Interviewer: The target is a DUF3037 domain-containing protein from Rhodothermales: MPAFDYALVRAVWVPTGDAVTVGVLLQCRQARFLDVRLADGADAAARLGLDAALLGRSLGSVRQIVQGGAEAGPVGRLPPSERFHFLTAVRSTALQTTAVRTGVTDDPAAALDRIAHSVLGTRAEEASGLGTSPPASRV

The starting design is an 80-residue minibinder: MSEKERKERALSIAKIFLEFFELLEKYINTKPEAKKYFEEMKKIVASDDPDMDKFKKVMKKFDKALGINGGSVFEKFANQ

A model of the two together, with the target as the first chain:
């Protein structure tokens, strides 16, 4: 079965390290799959004392980078694995990820949905209104 | 990659970083030097012809004032 990488997306109050999981980011390099599931962030913002509108906008920016293409600007034109690396390398801001974890799957979209259900429950929203798969993984 | 394309990439990455740092504005405001550099970074990005070399220098000062290391990630992706 192909290997996949994933990380949890967290809203973080950096001075204390208090964090709330707000999403799951997953790639499968062999399938050219990159996608994310995000909560709307309102609960995390309330719990951490963050501006809810700003957190929602920042989560929207994550979704745009994952989708790629011209709308996400120059970062969105990077290959999927580089966009995954960029998002997981960002540190010391209020929006971070956990360390990258690995698994195996024949179905990356199903693996992402299972992990998101486990960590977000019914809070997850669809990654975008235009679709969830990177262009390279379409048939 | 052309100089124009490299500058556009650097500017795009800078805007993403500033957006994520803005969530920490309450914390940034507790440190006068960090606040000064944060405001300077926002001015650079908003200018008609942003000086991305200056942005990198200011971001290093901001990182030091806030006790973080965001600048190394910025340079990695802005220079690719």
């Amino acid at each position: 079965m192909p290997a996949f990488d994933y990380a949890l997306v967290r809203a973080v109050w950096v001075p204390t390290g208090d964090a709330v999981t707000v999403g799951v980011l997953l790639q499968c390099r062999q399938a050219r799959f990159l996608d994310v599931r995000l909560a709307d962030g309102a609960d995390a913002a309330a719990r951490l004392g963050l501006d809810a509108a700003l957190l929602g906008r920042s989560l929207g920016s994550v979704r745009q980078i994952v989708q790629g293409g011209a709308e996400a600007g120059p970062v969105g034109r990077l290959p999927p694995s580089e966009r995954f690396h960029f998002l997981t390398a960002v540190r010391s801001t209020a929006l971070q990820t956990t360390a990258v974890r690995t698994g195996v799957t024949d179905d990356p979209a199903a693996a992402l949905d299972r992990i998101a259900h486990s960590v977000l429950g019914t809070r997850a929203e669809e990654a975008s209104g235009l679709g969830t798969s990177p262009p390279a993984s379409r048939v | 990659m052309s100089e124009k394309e490299r500058k556009e990439r650097a500017l795009s990455i800078a805007k993403i970083f500033l957006e994520f740092f803005e969530l920490l504005e309450k914390y940034i405001n507790t440190k006068p030097e960090a606040k000064k550099y944060f405001e300077e970074m926002k001015k650079i990005v908003a200018s008609d012809d942003p000086d991305m070399d200056k942005f990198k220098k200011v971001m290093k000062k901001f990182d030091k004032a806030l006790g973080i290391n965001g600048g190394s990630v910025f340079e990695k992706f802005a220079n690719q």

How does it sit?

Designer: Its first helix lies across a largely nonpolar surface. Binder Arg9, Ile13, Ile16 and Phe17 cover the target's Pro74, Val75 and Phe86, while Phe20, Leu23, Leu24 and Tyr27 reach toward target Leu54, Trp13 and the loop around Thr93. The fourth helix adds contacts around target His85. All structures and outcomes here come from computation, with nothing measured experimentally.

Interviewer: What happens with lysine 76 to glutamate? That fourth-helix lysine packs against target His85 and hydrogen-bonds to it.

Designer: Predicted affinity is about the same, so the parent, our best design so far, stays. Glutamate keeps the hydrogen bond, suggesting that the sign of the charge matters little.

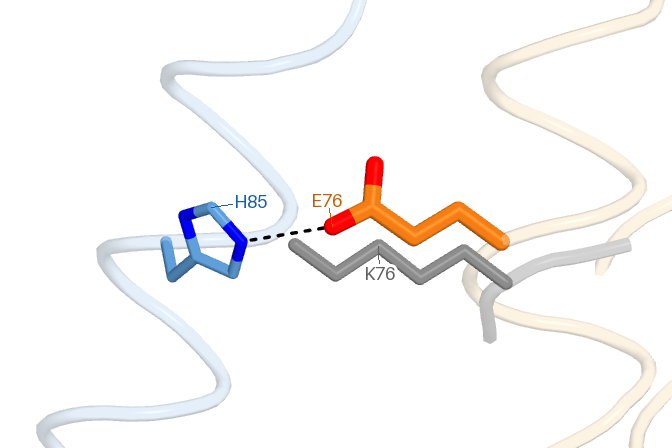
Lysine 76 to glutamate beside target His85, with the old side chain gray, the new one orange and target residues blue. Only one of the repeated predictions is pictured each time, with dashes for its possible hydrogen bonds; the text counts only contacts that most of the models share.

Interviewer: And glutamine 80 to arginine, at the binder's tip, which has no steady target contact?

Designer: It ranks level with the parent and is not kept. Arginine finds no lasting partner either.

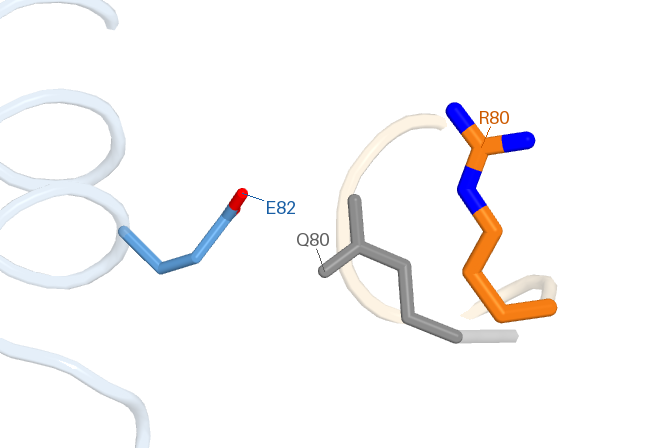
Glutamine 80 to arginine, with target Glu82.

Interviewer: Lysine 26 to leucine? This first-helix lysine only grazes target Trp13 and Gly49.

Designer: A predicted loss. Leucine makes no stable contact. The position may suit a long polar side chain at the interface's edge, though such faint contacts explain little.

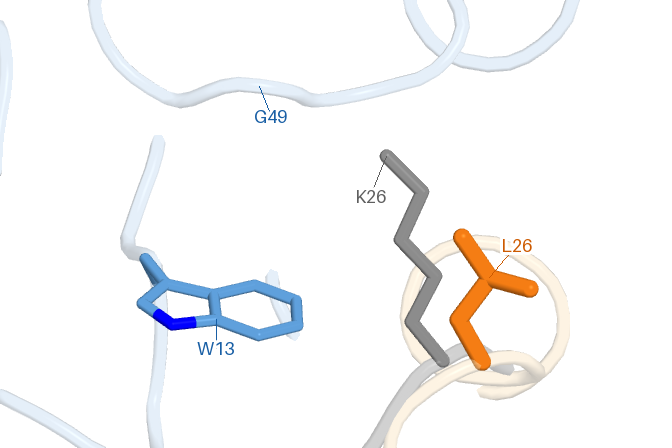
Lysine 26 to leucine, with target Trp13 and Gly49.

Interviewer: What about phenylalanine 21 to lysine, where the ring rests on target Thr93?

Designer: The design ranks lower. Lysine hydrogen-bonds to target Ser92, including its backbone, but those bonds apparently cannot replace the ring's nonpolar packing.

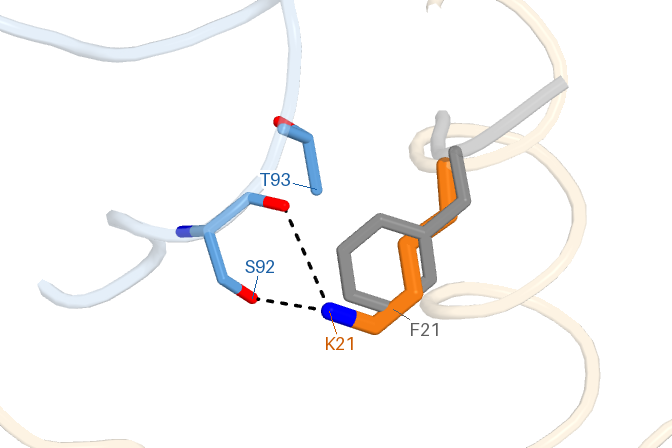
Phenylalanine 21 to lysine, with target Ser92 and Thr93.

Interviewer: Early in that helix, Arg9 leans on target Pro74. How does arginine 9 to alanine fare?

Designer: Predicted affinity is much lower. Alanine only brushes target Pro74 and Val75. Binder Glu8 gains a salt bridge to target Arg77, but Ile16 leaves target Val75 and Lys76 leaves His85. Arginine's long side chain probably helps seat the whole binder.

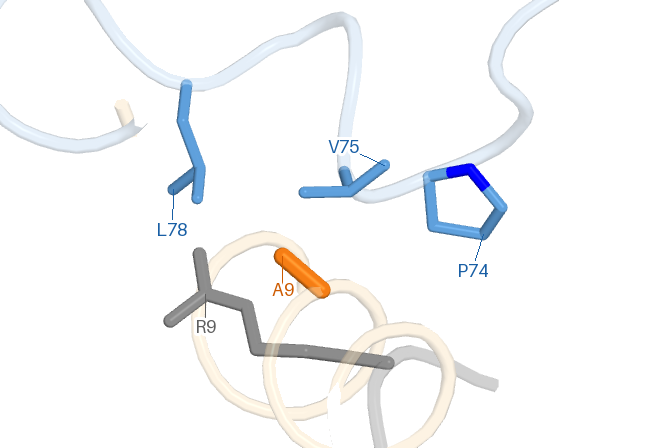
Arginine 9 to alanine, with target Pro74, Val75 and Leu78.

Interviewer: Back at the residue bonded to target His85, what does lysine 76 to glycine do?

Designer: It brings a predicted loss. Unlike glutamate, glycine has nothing to reach His85 with, and it may also loosen the helix.

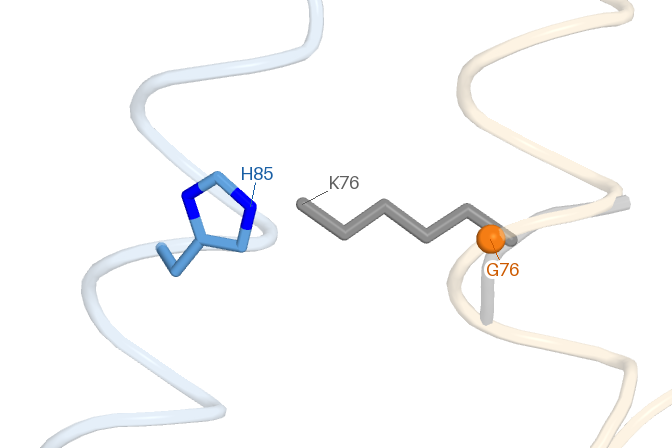
Lysine 76 to glycine, with target His85.

Interviewer: Glycine 71 to phenylalanine? That fourth-helix glycine has no steady contact with the target.

Designer: This is a predicted gain and becomes the parent. Phenylalanine makes no steady contact either, although binder Val73 picks up target Val90 and Ile16 loses target Ile65. Replacing a flexible glycine may firm up the helix, but the contacts don't settle the cause.

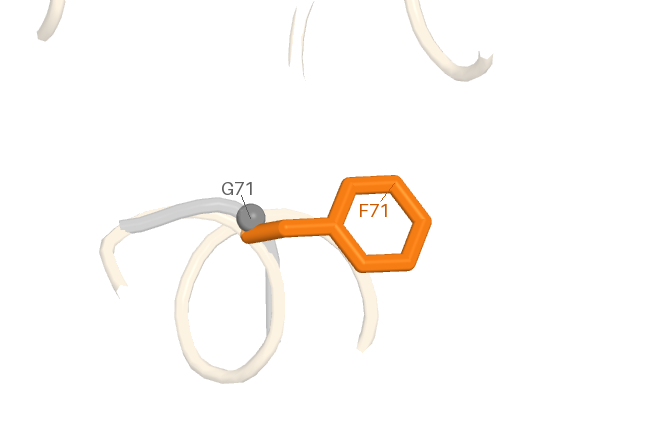
Glycine 71 to phenylalanine, with no target residue near enough to show.

Interviewer: In this parent, Phe77 sits against target His85, Phe86 and Ala89. What of phenylalanine 77 to glutamine?

Designer: It ranks far lower. Glutamine holds none of those contacts, and binder Ile68, Val73 and Lys76 lose packing too. The ring seems to anchor the fourth helix on a patch that a polar amide covers poorly.

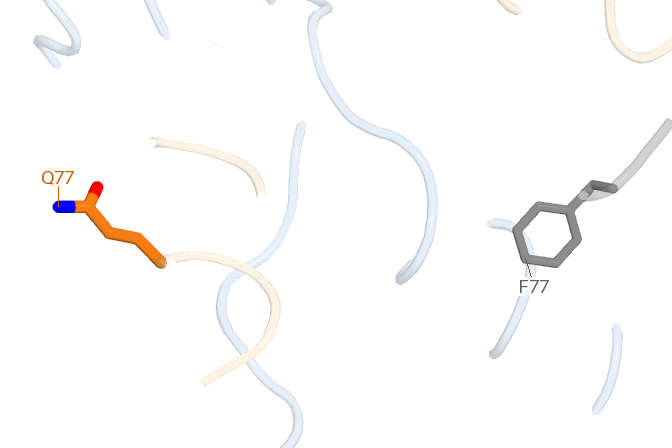
Phenylalanine 77 to glutamine, with the old binder laid onto the new pose and no target residue near enough to show.

Interviewer: And lysine 76 to tyrosine, with the lysine now simply packing on target His85?

Designer: Predicted affinity is lower. Tyrosine still packs on His85, so contact alone isn't enough. Taken with glutamate and glycine, this suggests a preference for a flexible, charged side chain.

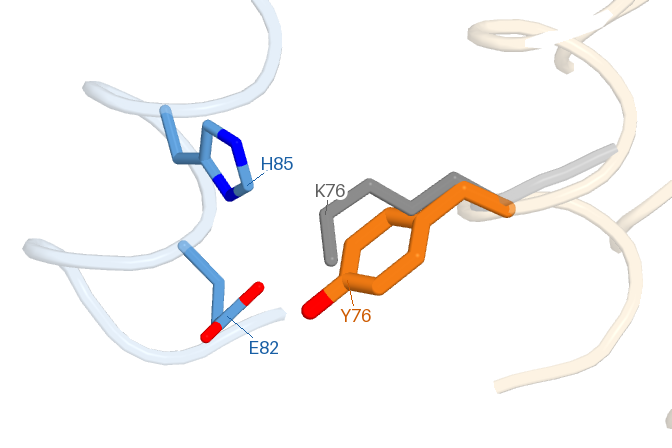
Lysine 76 to tyrosine, with target Glu82 and His85.

Interviewer: The next step combines phenylalanine 20 to histidine, glutamate 22 to isoleucine and leucine 23 to glutamine. On the target, Phe20 touches Ser58, Thr93 and Leu95, Glu22 skims Leu54, and Leu23 meets Leu54, Leu55 and Ala94.

Designer: Together they give a large predicted loss. His20 loses Ser58, Ile22 packs on Leu54, and Gln23 leaves Leu55 while bonding to the backbone of target Asp51. Binder Leu24 also slips off Thr93 and Ala94. Weaker nonpolar packing is a plausible cause, but no single substitution can be blamed.

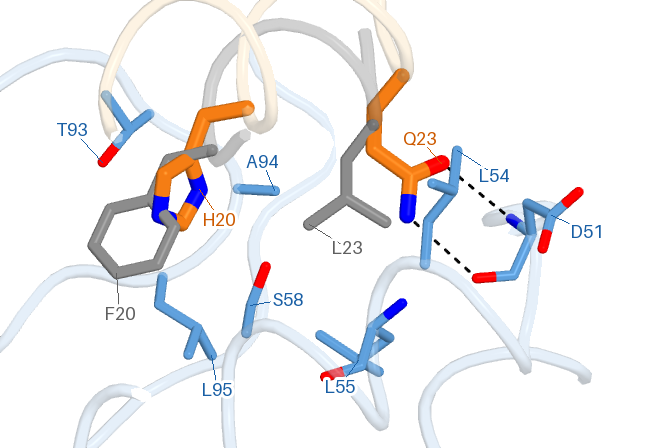
Leucine 23 to glutamine and phenylalanine 20 to histidine, with target Asp51, Leu54, Leu55, Ser58, Thr93, Ala94 and Leu95.

Interviewer: Binder Leu24 nestles among target Trp13, Val14, Thr93 and Ala94. What happens with leucine 24 to tyrosine?

Designer: The design falls far below the parent. Tyrosine keeps that packing and hydrogen-bonds to the target backbone at Val12, Val14, Thr93 and Ala94, while binder Lys26 loses a bond to the backbone of target Gly49. The extra contacts don't explain the drop; perhaps the ring is too bulky.

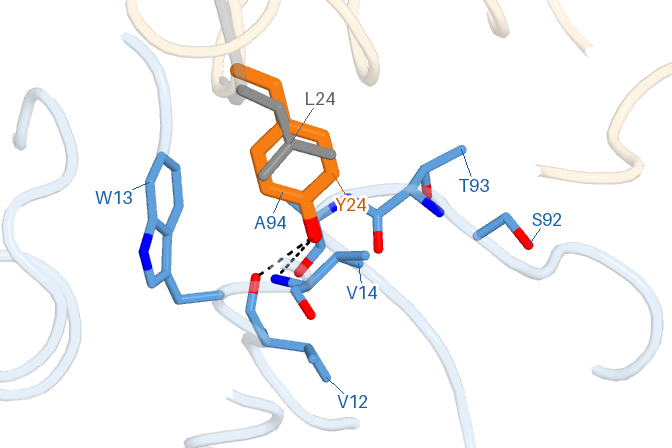
Leucine 24 to tyrosine, with target Val12, Trp13, Val14, Thr93 and Ala94.

Interviewer: And leucine 24 to lysine, in the same pocket?

Designer: Predicted affinity is again much lower. Lysine retains only target Val14 and bonds to the Ser92 backbone. Both results suggest that the pocket favors a compact, nonpolar side chain.

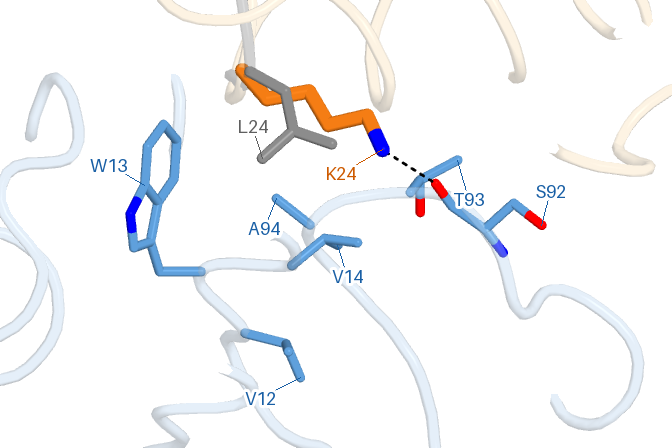
Leucine 24 to lysine, with target Trp13, Val14, Ser92, Thr93 and Ala94.

Interviewer: Now take phenylalanine 20 to glutamate, tyrosine 27 to valine and glycine 70 to glutamate together. Phe20 lies on target Ser58, Thr93 and Leu95, Tyr27 on target Trp13 and Pro15, and Gly70 has no steady partner.

Designer: The combination ranks higher and becomes the parent. Both glutamates form salt bridges with target Arg91, and Glu70 also hydrogen-bonds to Ser92 and packs on Thr93. Val27 keeps the tyrosine's partners. Binder Phe17 and Val73 now pack on Arg91, while Leu24 loses Trp13 and Ala94. Engaging that arginine probably helps, though this step cannot divide the credit.

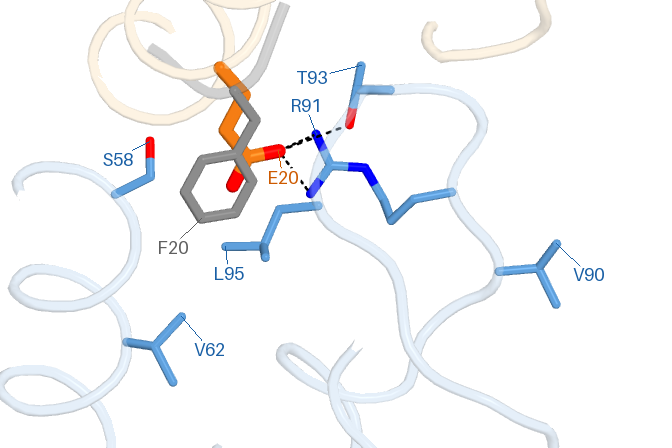
Phenylalanine 20 to glutamate, with target Ser58, Arg91, Thr93 and Leu95.

Interviewer: What does glutamate 70 to aspartate do to that arrangement with target Arg91, Ser92 and Thr93?

Designer: There is no clear predicted change, and the parent stays. The shorter aspartate loses the salt bridge but still bonds to the Ser92 backbone, so this bridge looks dispensable.

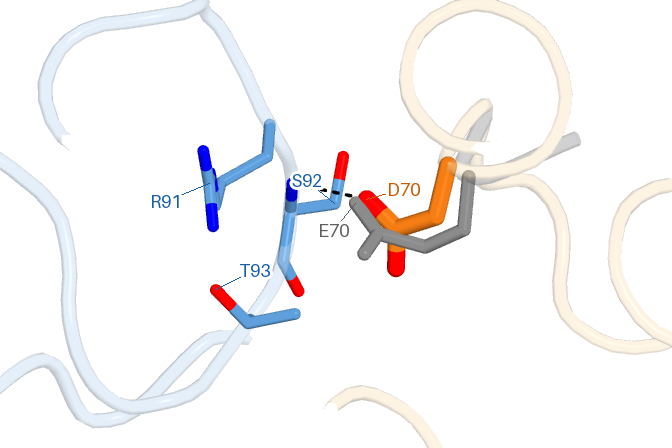
Glutamate 70 to aspartate, with target Arg91, Ser92 and Thr93.

Interviewer: And glutamate 20 to lysine, at the other residue paired with target Arg91?

Designer: That produces a large predicted loss. Lysine packs on target Thr93, but the salt bridge disappears, as does binder Glu19's backbone hydrogen bond with target Arg57. A positive charge beside Arg91 probably replaces attraction with repulsion.

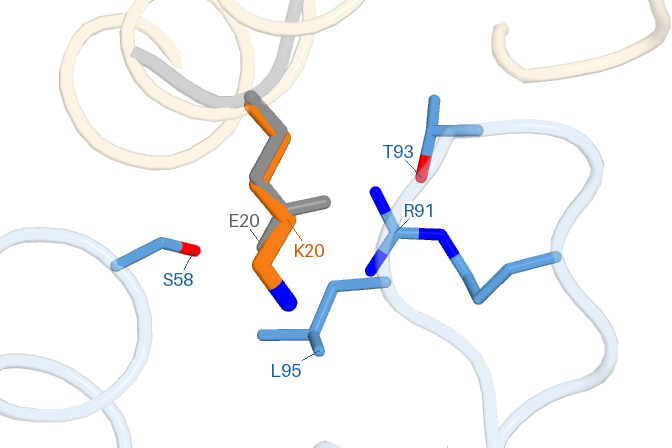
Glutamate 20 to lysine, with target Ser58, Arg91, Thr93 and Leu95.

Interviewer: Consider leucine 23 to phenylalanine, lysine 76 to arginine and phenylalanine 77 to tyrosine together. Leu23 contacts target Leu54, Leu55 and Ala94, Lys76 bonds to target His85, and Phe77 covers His85, Phe86 and Ala89.

Designer: They rank far lower. Phe23 keeps its partners and adds target Ser58, but Arg76 loses His85. Tyr77 bonds to the His85 and Phe86 backbone while packing only on Phe86. Larger side chains may crowd these sites, though their separate effects are unknown.

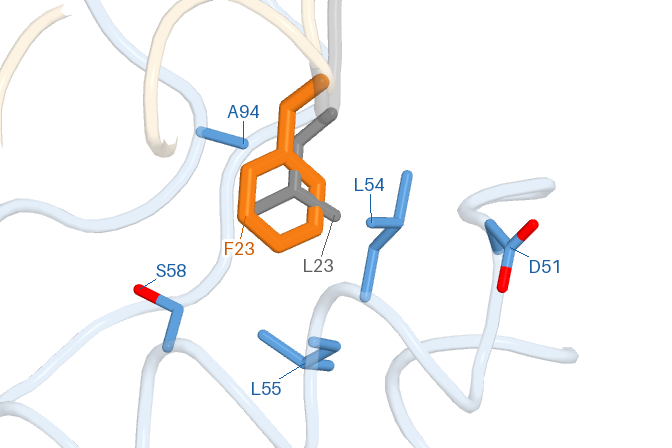
Leucine 23 to phenylalanine, with target Leu54, Leu55, Ser58 and Ala94.

Interviewer: What about glutamate 70 to glutamine, again at the residue touching target Arg91, Ser92 and Thr93?

Designer: Predicted affinity holds about steady, so the parent stands. Glutamine keeps the Ser92 backbone bond and Thr93 packing without a salt bridge, suggesting that the charge is optional.

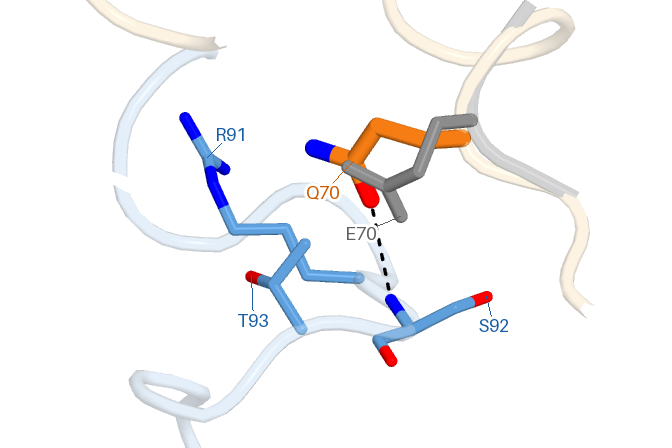
Glutamate 70 to glutamine, with target Arg91, Ser92 and Thr93.

Interviewer: And glutamate 70 to threonine, against the same target loop?

Designer: It ranks about even and is not adopted. Threonine hardly reaches the loop, while binder Asn69 makes a backbone-to-backbone hydrogen bond with target Ser92. None of Glu70's side-chain contacts seems essential.

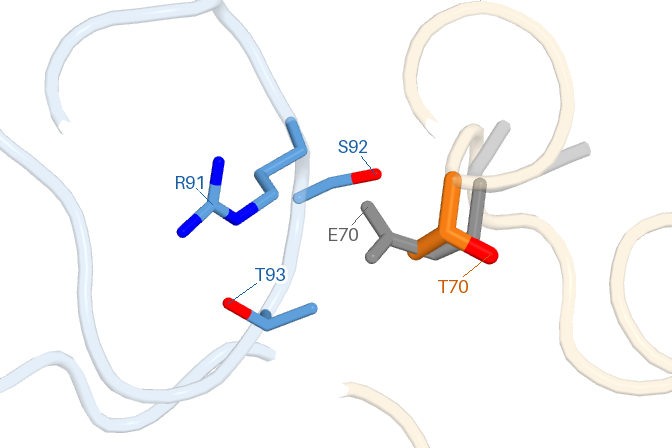
Glutamate 70 to threonine, with target Arg91, Ser92 and Thr93.

Interviewer: Which design comes out best overall?

Designer: The one carrying glycine 71 to phenylalanine, phenylalanine 20 to glutamate, tyrosine 27 to valine and glycine 70 to glutamate. It ranks far higher than the start, with a confidently predicted interface.

Its sequence is: MSEKERKERALSIAKIFLEEFELLEKVINTKPEAKKYFEEMKKIVASDDPDMDKFKKVMKKFDKALGINEFSVFEKFANQ

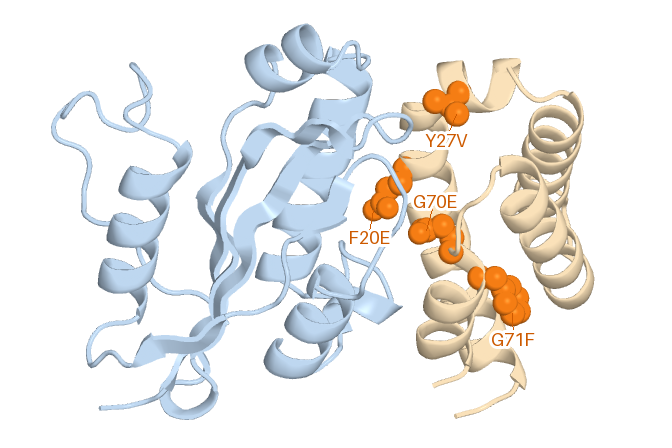
The final complex, with the target pale blue, the binder pale orange and side chains that differ from the start as orange spheres.

Interviewer: So what does this target want from a binder?

Designer: The predictions favor nonpolar anchors of the right size: Phe77 against target His85, Phe86 and Ala89, Leu24 against Val14 and Thr93, and Phe21 on Thr93. Binder Arg9 needs its reach to target Pro74. Binder Ile13, Ile16 and Phe17 also cover target Phe86, and Leu23 covers Leu54 and Leu55, though none is tested alone.

Among polar contacts, the predictions favor glutamate over lysine at binder position 20, facing target Arg91, lysine or glutamate at 76, and lysine over leucine at 26. Position 70 accepts several polar residues, and phenylalanine outranks glycine at 71 without steady target contact.

They argue against a positive charge at 20, trimming Arg9 to alanine, glycine or tyrosine at 76, and polar replacements at 21, 24 or 77. At those anchors, new hydrogen bonds do not make up for a side chain that fits poorly.